# Tuning a minibinder against a DNA transformation protein

The target is a DNA transformation protein from Oryzomicrobium, or possibly one domain of it.

Target sequence: MPDDDLTWLLDRLAPLGRVSARRMFGSRGLYCDGVFFAIYSDGQLYLKADDGNRDDFTRLGLTPLTFQAPSGRVQVLPYYPLPDEAADDDGALWRWCRSAIAAGLRRGRPTPGQRGRHRTATADPT

The binder is a 64-residue minibinder with three helices.

Starting sequence: DWLSERQLRILLFMFSMKLAYEQGKGLEEGTPEYAEAKEMSEIFKKNFTKEELEKLRKIAEEMQ

Here is the predicted structure of the unmutated complex.
Amino acid sequence: MPDDDLTWLLDRLAPLGRVSARRMFGSRGLYCDGVFFAIYSDGQLYLKADDGNRDDFTRLGLTPLTFQAPSGRVQVLPYYPLPDEAADDDGALWRWCRSAIAAGLRRGRPTPGQRGRHRTATADPT
Amino acid sequence: DWLSERQLRILLFMFSMKLAYEQGKGLEEGTPEYAEAKEMSEIFKKNFTKEELEKLRKIAEEMQ
């Protein structure tokens, strides 16, 4: 059972903050203090990116996760493989994971209590 | 068939975030979790047809 691999990873990531995982469908989503920053699947870690950190990954020649939909369209998701330098170097691992956490924080940056006037419409399913 | 097993597992995990956003399940507006789930919902809506989303839903049910 691969739960031991995830436990080892979470132990390595503990210096980042309160790191937790949500497991579903054989993949794990990783959160630090509630901020989603990574996906772990089959021994591979994929880190969240945005405009603020994407160049760090592309400079290393890394490409983001892509999926081919049944329609034939290629979908690109903003998650990049953990760079190889982080495999045996905890400092590098933490640096790259902090970069991903920062991307998640930039995405979720609203300040509680500073909401705009009212968003009172019933939530519209899409 | 159209996805590797790894790709499917990752996609289904992200699909669960979409479902959480759409159901309002345990998400508070203004948190990073809400923003991420909302982003996932928009990505799936923009990039997958209704038929593709239904296929994903059925696969998720079968893998439960």
């Amino acid at each position: 059972m691969p739960d031991d691999d995830l436990t080892w990873l979470l132990d390595r990531l503990a210096p980042l903050g309160r790191v937790s995982a949500r497991r579903m469908f054989g993949s794990r989503g990783l959160y630090c203090d509630g901020v989603f920053f990574a996906i772990y699947s089959d021994g591979q870690l994929y880190l969240k990116a945005d405009d603020g950190n994407r160049d760090d990954f592309t400079r290393l020649g890394l490409t983001p996760l892509t999926f081919q939909a049944p329609s034939g369209r290629v979908q690109v998701l903003p998650y990049y493989p953990l760079p190889d330098e982080a495999a045996d170097d905890d400092g590098a691992l933490w640096r790259w994971c902090r970069s991903a956490i920062a991307a998640g924080l930039r995405r979720g940056r609203p300040t509680p209590g500073q909401r705009g006037r009212h968003r009172t419409a019933t939530a519209d399913p899409t | 068939d159209w996805l590797s097993e790894r790709q499917l597992r990752i996609l289904l995990f992200m699909f669960s975030m979409k479902l959480a956003y759409e159901q309002g399940k345990g998400l508070e507006e203004g948190t990073p979790e809400y923003a991420e789930a909302k982003e996932m919902s928009e990505i799936f809506k923009k990039n997958f047809t209704k038929e593709e989303l239904e296929k994903l839903r059925k696969i998720a049910e079968e893998m439960q």

The site spans target strands bearing M24, F36, I39, K48, F67 and Y79, loops bearing F25, D42, P70 and L77, and a helix bearing R107. All structures and binding effects described here are computed, not measured.

## 1. L12Y, M14K, N47W

Is my colleague right that the L12Y, M14K, N47W mutant binds more poorly than the starting design?

Yes, it is predicted to, so the starting design stays. Originally, binder L12 rests on target F25, binder M14 lies against target I39, L77 and Y79, and the backbone of binder N47 hydrogen-bonds to target R73 and Q75. The mutant cannot be placed reliably. A charged lysine among hydrophobic residues is a plausible cause, though either larger ring could contribute.

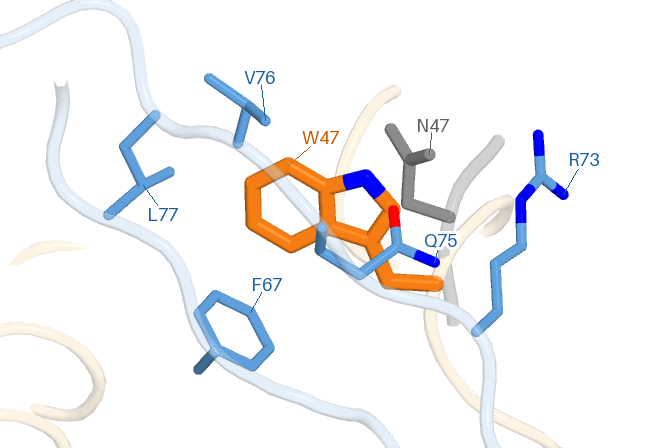
Binder N47W, old side chain gray and new orange, with target F67, R73, Q75, V76 and L77 in blue. Each close-up shows one of several predicted models, with close polar atoms joined by dashes; a bond that most other predictions lack is treated as absent in the text.

## 2. D1S

Is D1S an improvement over the best design so far?

No, it is predicted to be on par and is not kept. Neither aspartate nor serine at the binder's N-terminus makes lasting contact with the target.

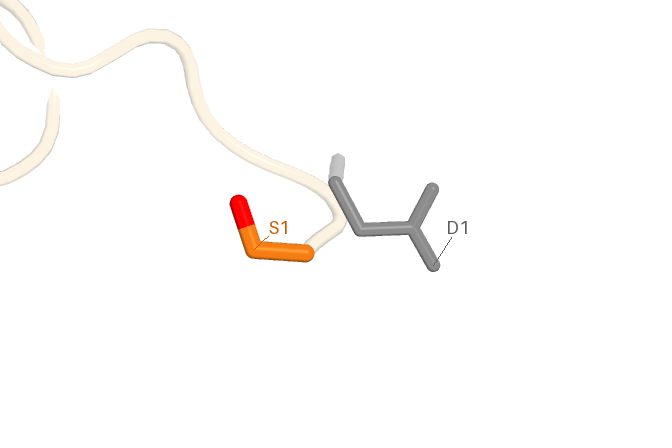
Binder D1S, with no target residue near enough to draw.

## 3. I43M

Would I43M be a gain or a loss for binding?

Neither, by prediction, so isoleucine stays. Both hydrophobic side chains only graze target L77 from the binder's second helix, and methionine's flexibility brings no new contact.

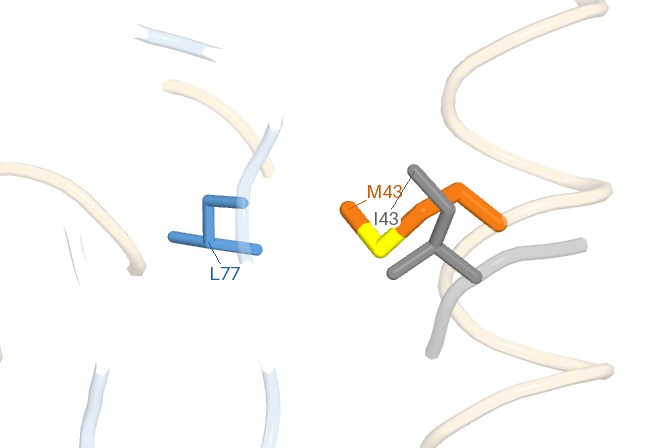
Binder I43M beside target L77.

## 4. E22R

Is it true that E22R weakens binding?

No, predicted binding is comparable, and the mutation is set aside. This first-helix position has no stable target partner with either charge. Elsewhere, binder R9 loses its salt bridge to target D42 and binder Q64 its packing against target F25, at no evident cost.

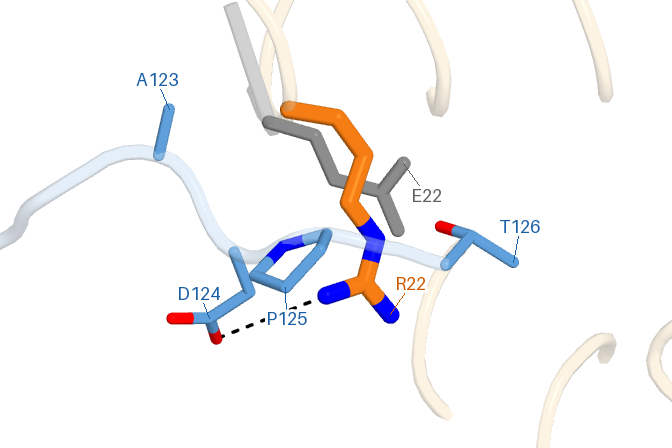
Binder E22R with target A123, D124, P125 and T126.

## 5. M14F

Does M14F improve on the best design so far?

Yes, it is a predicted improvement and is carried forward. On the first helix, phenylalanine keeps methionine's contacts with target I39, L77 and Y79 and also reaches target F36. Neighbouring binder F13 gains contact with target I39. The broad, rigid ring probably fills this hydrophobic patch more completely.

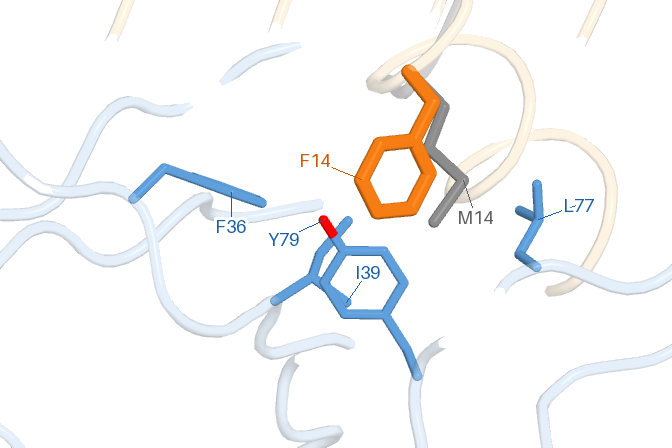
Binder M14F among target F36, I39, L77 and Y79.

## 6. R6K, T31Y, E39W

Would R6K, T31Y and E39W together be a gain or a loss?

Neither is predicted, and none is kept. Binder position 6 trades a hydrogen bond to target Y46 for contact with target D42, while binder loop position 31 stays unengaged. Binder W39 gives up glutamate's salt bridges to target K48 and R107 but lies against target P78 and R107. The new packing may offset the lost polar contacts.

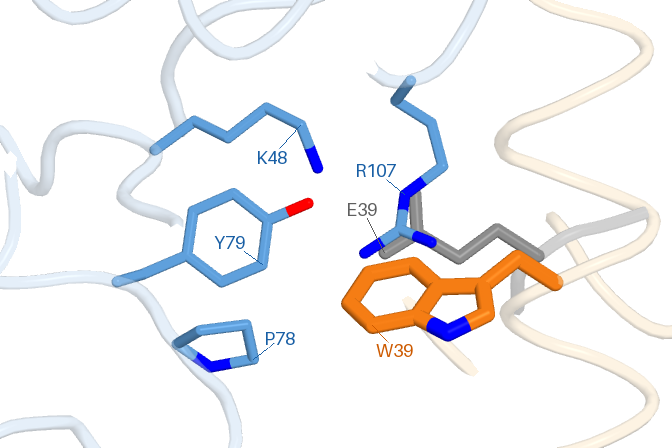
Binder E39W with target K48, P78, Y79 and R107.

## 7. F14H, E36W, Q64M

My colleague expects poorer binding from F14H, E36W and Q64M. Do you agree?

Yes, predicted binding is far poorer, and the mutant is dropped. It has no dependable bound structure, so only the old contacts offer clues. Histidine brings polarity to binder F14's hydrophobic surroundings, and tryptophan cannot replace binder E36's salt bridge to target K48. Binder Q64 only brushes target F25, making its replacement a less likely cause.

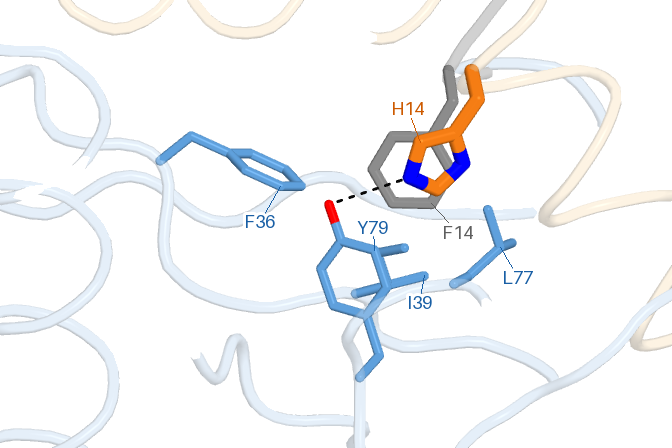
Binder F14H with target F36, I39, L77 and Y79.

## 8. L12V, F14M, P32Q

Is the L12V, F14M, P32Q mutant an improvement?

No, it is a predicted step backward and is discarded. F14M undoes the earlier gain, valine shortens the side chain facing target F25, and glutamine replaces a rigid loop proline that touches target V35. The mutant's placement is uncertain. Since the starting design docks with methionine at 14, the other mutations probably contribute.

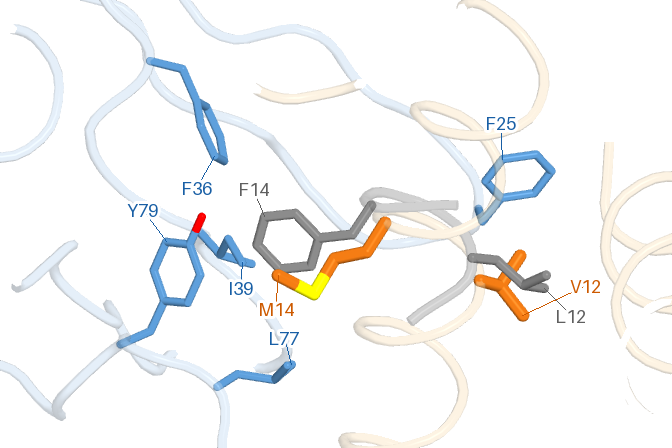
Binder F14M and L12V with target F25, F36, I39, L77 and Y79.

## 9. D1S, E39L, N47S

Would binding gain or lose from D1S, E39L and N47S?

It is predicted to gain, and all three are kept. On the second helix, binder L39 still leans on target R107 but forms no salt bridges, while binder E36 picks up one to that arginine. Binder S47 stays against target Q75 without the earlier backbone hydrogen bond. Nearby, binder F48 reaches target A69, and binder E52 bonds to the backbone of target S71. D1S, neutral alone, probably matters least; the other two cannot be separated.

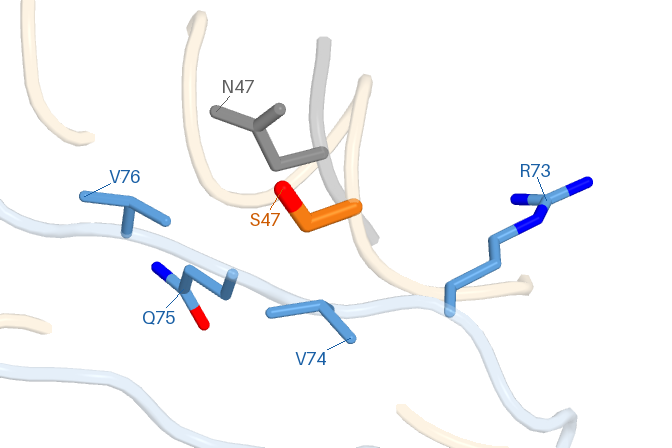
Binder N47S with target R73, V74, Q75 and V76.

## 10. A35G

Does A35G weaken binding, as my colleague suspects?

No, predicted binding is stronger, and glycine is carried forward. Alanine on the binder's second helix presses against target R107, whereas glycine hardly reaches it. The contacts do not explain the gain, though removing the methyl group might give the arginine room.

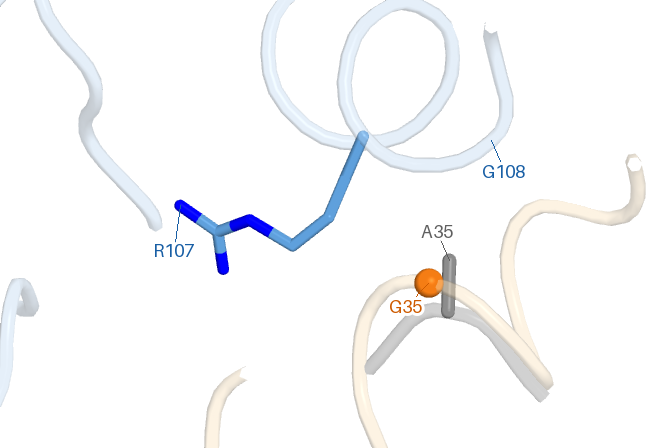
Binder A35G beside target R107 and G108.

## 11. E36S

Is E36S an advance on the best design so far?

No, it is a large predicted step backward, so glutamate stays. From the second helix, binder E36 forms salt bridges with target K48 and R107 and a hydrogen bond with target Y79. Serine retains only the packing against target F36, apparently lacking the reach and charge this basic patch favors.

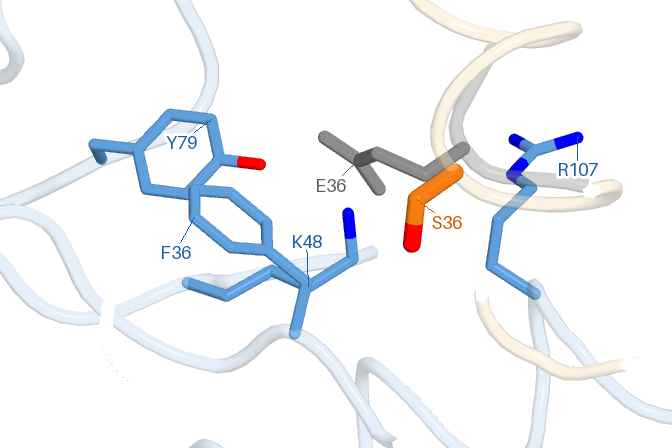
Binder E36S with target F36, K48, Y79 and R107.

## 12. K18A, K46E, E52Q

Would K18A, K46E and E52Q amount to a gain or a loss?

A predicted gain, and all three join the design. Reversing the charge at binder position 46 brings a salt bridge with target R73 and contact with target Q75. On the third helix, binder Q52 stays against target P70 but loses the hydrogen bonds to target S71. Binder position 18 has no steady partner either way. Packing also shifts, with binder S47 and F48 meeting target F67. No single mutation can take the credit.

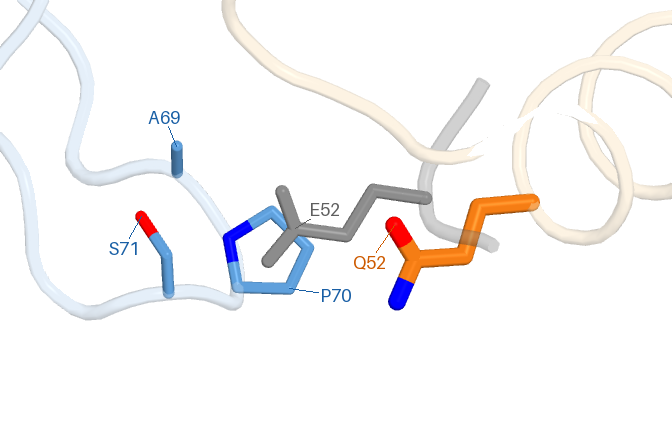
Binder E52Q with target A69, P70 and S71.

## 13. E36S

Is it true that E36S binds more poorly in this updated background?

Yes, the prediction is poorer, and glutamate again stays. Serine now hydrogen-bonds to target K48, but the salt bridges and the bond to target Y79 are gone. That substitute bond may explain why the loss is less severe than before.

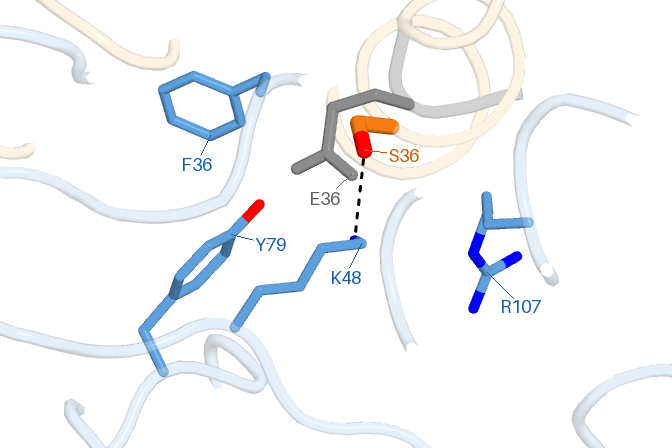
Binder E36S among target F36, K48, Y79 and R107.

## 14. F13R, E28K, E33N

Is the F13R, E28K, E33N mutant an improvement?

Yes, a predicted one, and it becomes the best design so far. Binder R13 preserves phenylalanine's packing against target M24 and I39, while adding hydrogen bonds to the backbone of target R22 and to both backbone and side chain of target S27. In the binder's loop, N33 newly bonds to the backbone of target G34 and F36; binder K28 stays unengaged. Either set of new bonds could underlie the gain.

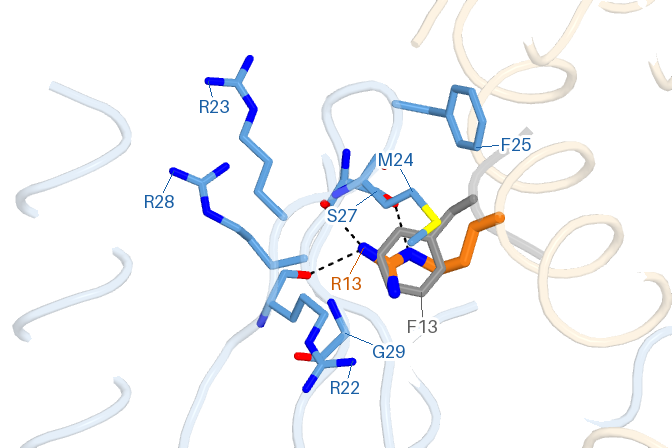
Binder F13R with target residues including R22, M24, S27 and R28.

## 15. E29Q

Would E29Q help or hurt binding?

Neither, in the prediction, and it is not adopted. Glutamate in this binder loop skims target P110 and T111, and glutamine skims only the latter, so the charge seems to matter little.

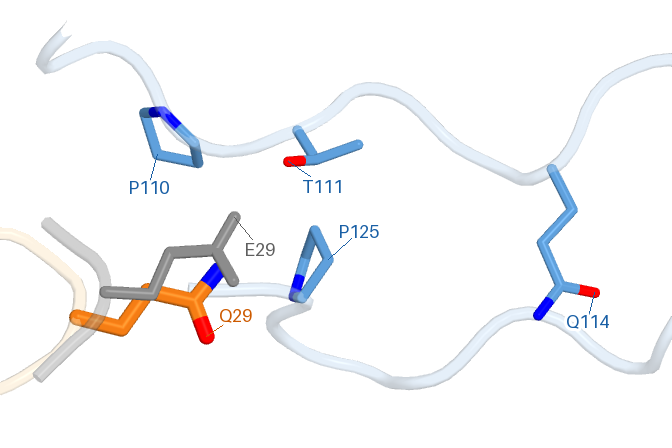
Binder E29Q with target P110, T111, Q114 and P125.

## 16. R6E, R13L, T31Y

My colleague thinks R6E, R13L and T31Y weaken binding. What is your view?

The prediction agrees, and the mutant is dropped. Binder R6 forms a salt bridge with target D42 and a hydrogen bond with target Y46; glutamate instead puts like charges together. Binder L13 still touches target M24 and I39 but loses arginine's hydrogen bonds. Both changes plausibly hurt, whereas binder position 31 only grazes target G108 with either residue.

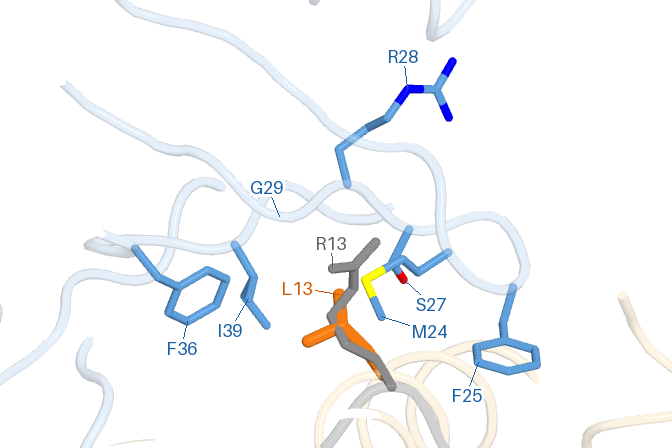
Binder R13L with target residues including M24, S27, R28 and I39.

## 17. E46N

Does E46N improve on the best design so far?

No, it is computed to be on par, so glutamate stays. By now binder E46 no longer shows its salt bridge to target R73, and either side chain makes only glancing contact with target Q75. The charge here appears dispensable.

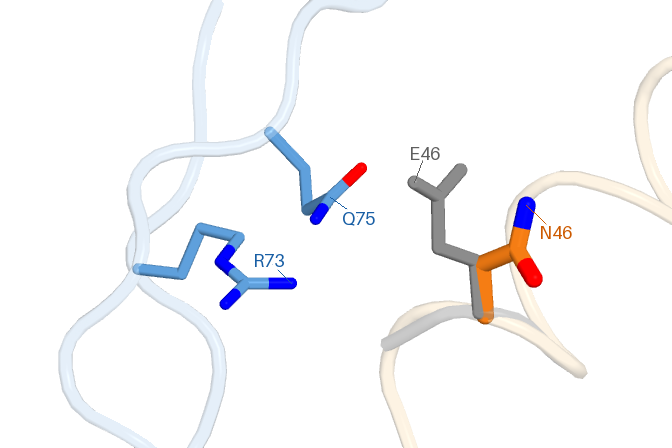
Binder E46N with target R73 and Q75.

## 18. R9M, L11Q, F14Y

Would R9M, L11Q and F14Y be a gain or a loss?

A large predicted loss, and none is kept. All three alter the first helix, where binder R9 hydrogen-bonds to the backbone of target F25, binder L11 rests on target F67, and binder F14 occupies the hydrophobic patch. No trustworthy complex emerges. Burying a new amide or hydroxyl may be costly, as may losing arginine's bond, but the effects cannot be separated.

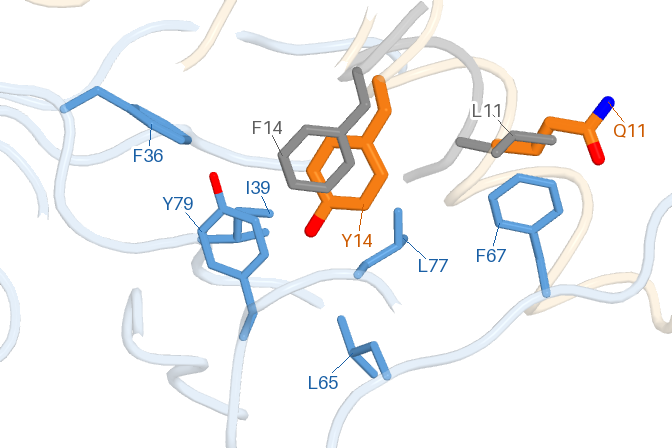
Binder F14Y and L11Q with target F36, I39, L65, F67, L77 and Y79.

## 19. I43W, F48Y, A60F

Is my colleague right to expect weaker binding from I43W, F48Y and A60F?

Yes, predicted binding is weaker, and the design stays unchanged. Binder W43 adds contacts with target Q75, V76 and L77, and binder F60 meets target F25 as alanine does. However, binder loop residue Y48 loses phenylalanine's hold on target P70 and scarcely reaches target F67, which binder S47 also leaves. The added bulk may disturb the fit there.

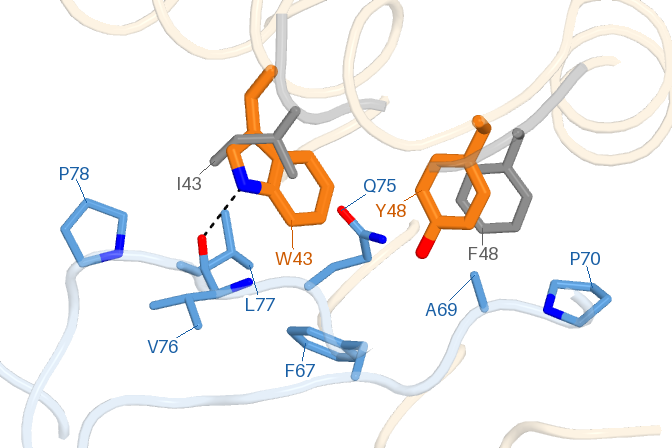
Binder I43W and F48Y with target residues including F67, P70, Q75, V76 and L77.

## What does this target want from a binder?

The best design overall is mutant 14, predicted to bind far better than the start. It carries D1S, F13R, M14F, K18A, E28K, E33N, A35G, E39L, K46E, N47S and E52Q, and its interface is modelled with confidence.

Final sequence: SWLSERQLRILLRFFSMALAYEQGKGLKEGTPNYGEAKLMSEIFKESFTKEQLEKLRKIAEEMQ

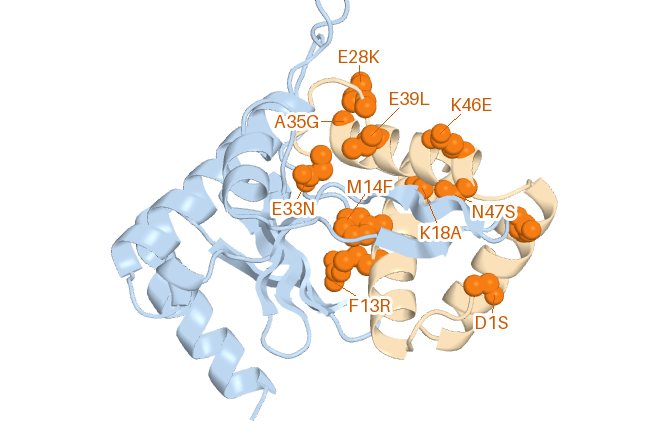
The final complex, with the target pale blue, the binder pale orange and side chains that differ from the start as orange spheres.

The predictions most clearly favor phenylalanine at binder position 14, against target F36, I39, L77 and Y79, and glutamate at binder position 36, paired with target K48 and R107. They also prefer glycine to alanine at binder position 35, for uncertain reasons.

Combined mutations give weaker support for arginine at binder position 6 opposite target D42, and for side chains at binder positions 9, 13 and 33 that hydrogen-bond to the target's backbone. They also suggest keeping nonpolar residues at binder positions 11 and 48 against target F67, at 12 against target F25, and at 39 alongside target R107.

The predictions argue against shortening binder E36 to serine and, less certainly, against polar groups at binder positions 11 or 14, an acid facing target D42, and enlarging several interface residues at once. The single substitutions at binder positions 1, 22, 29, 43 and 46, made where contact is faint or absent, leave predicted binding about the same.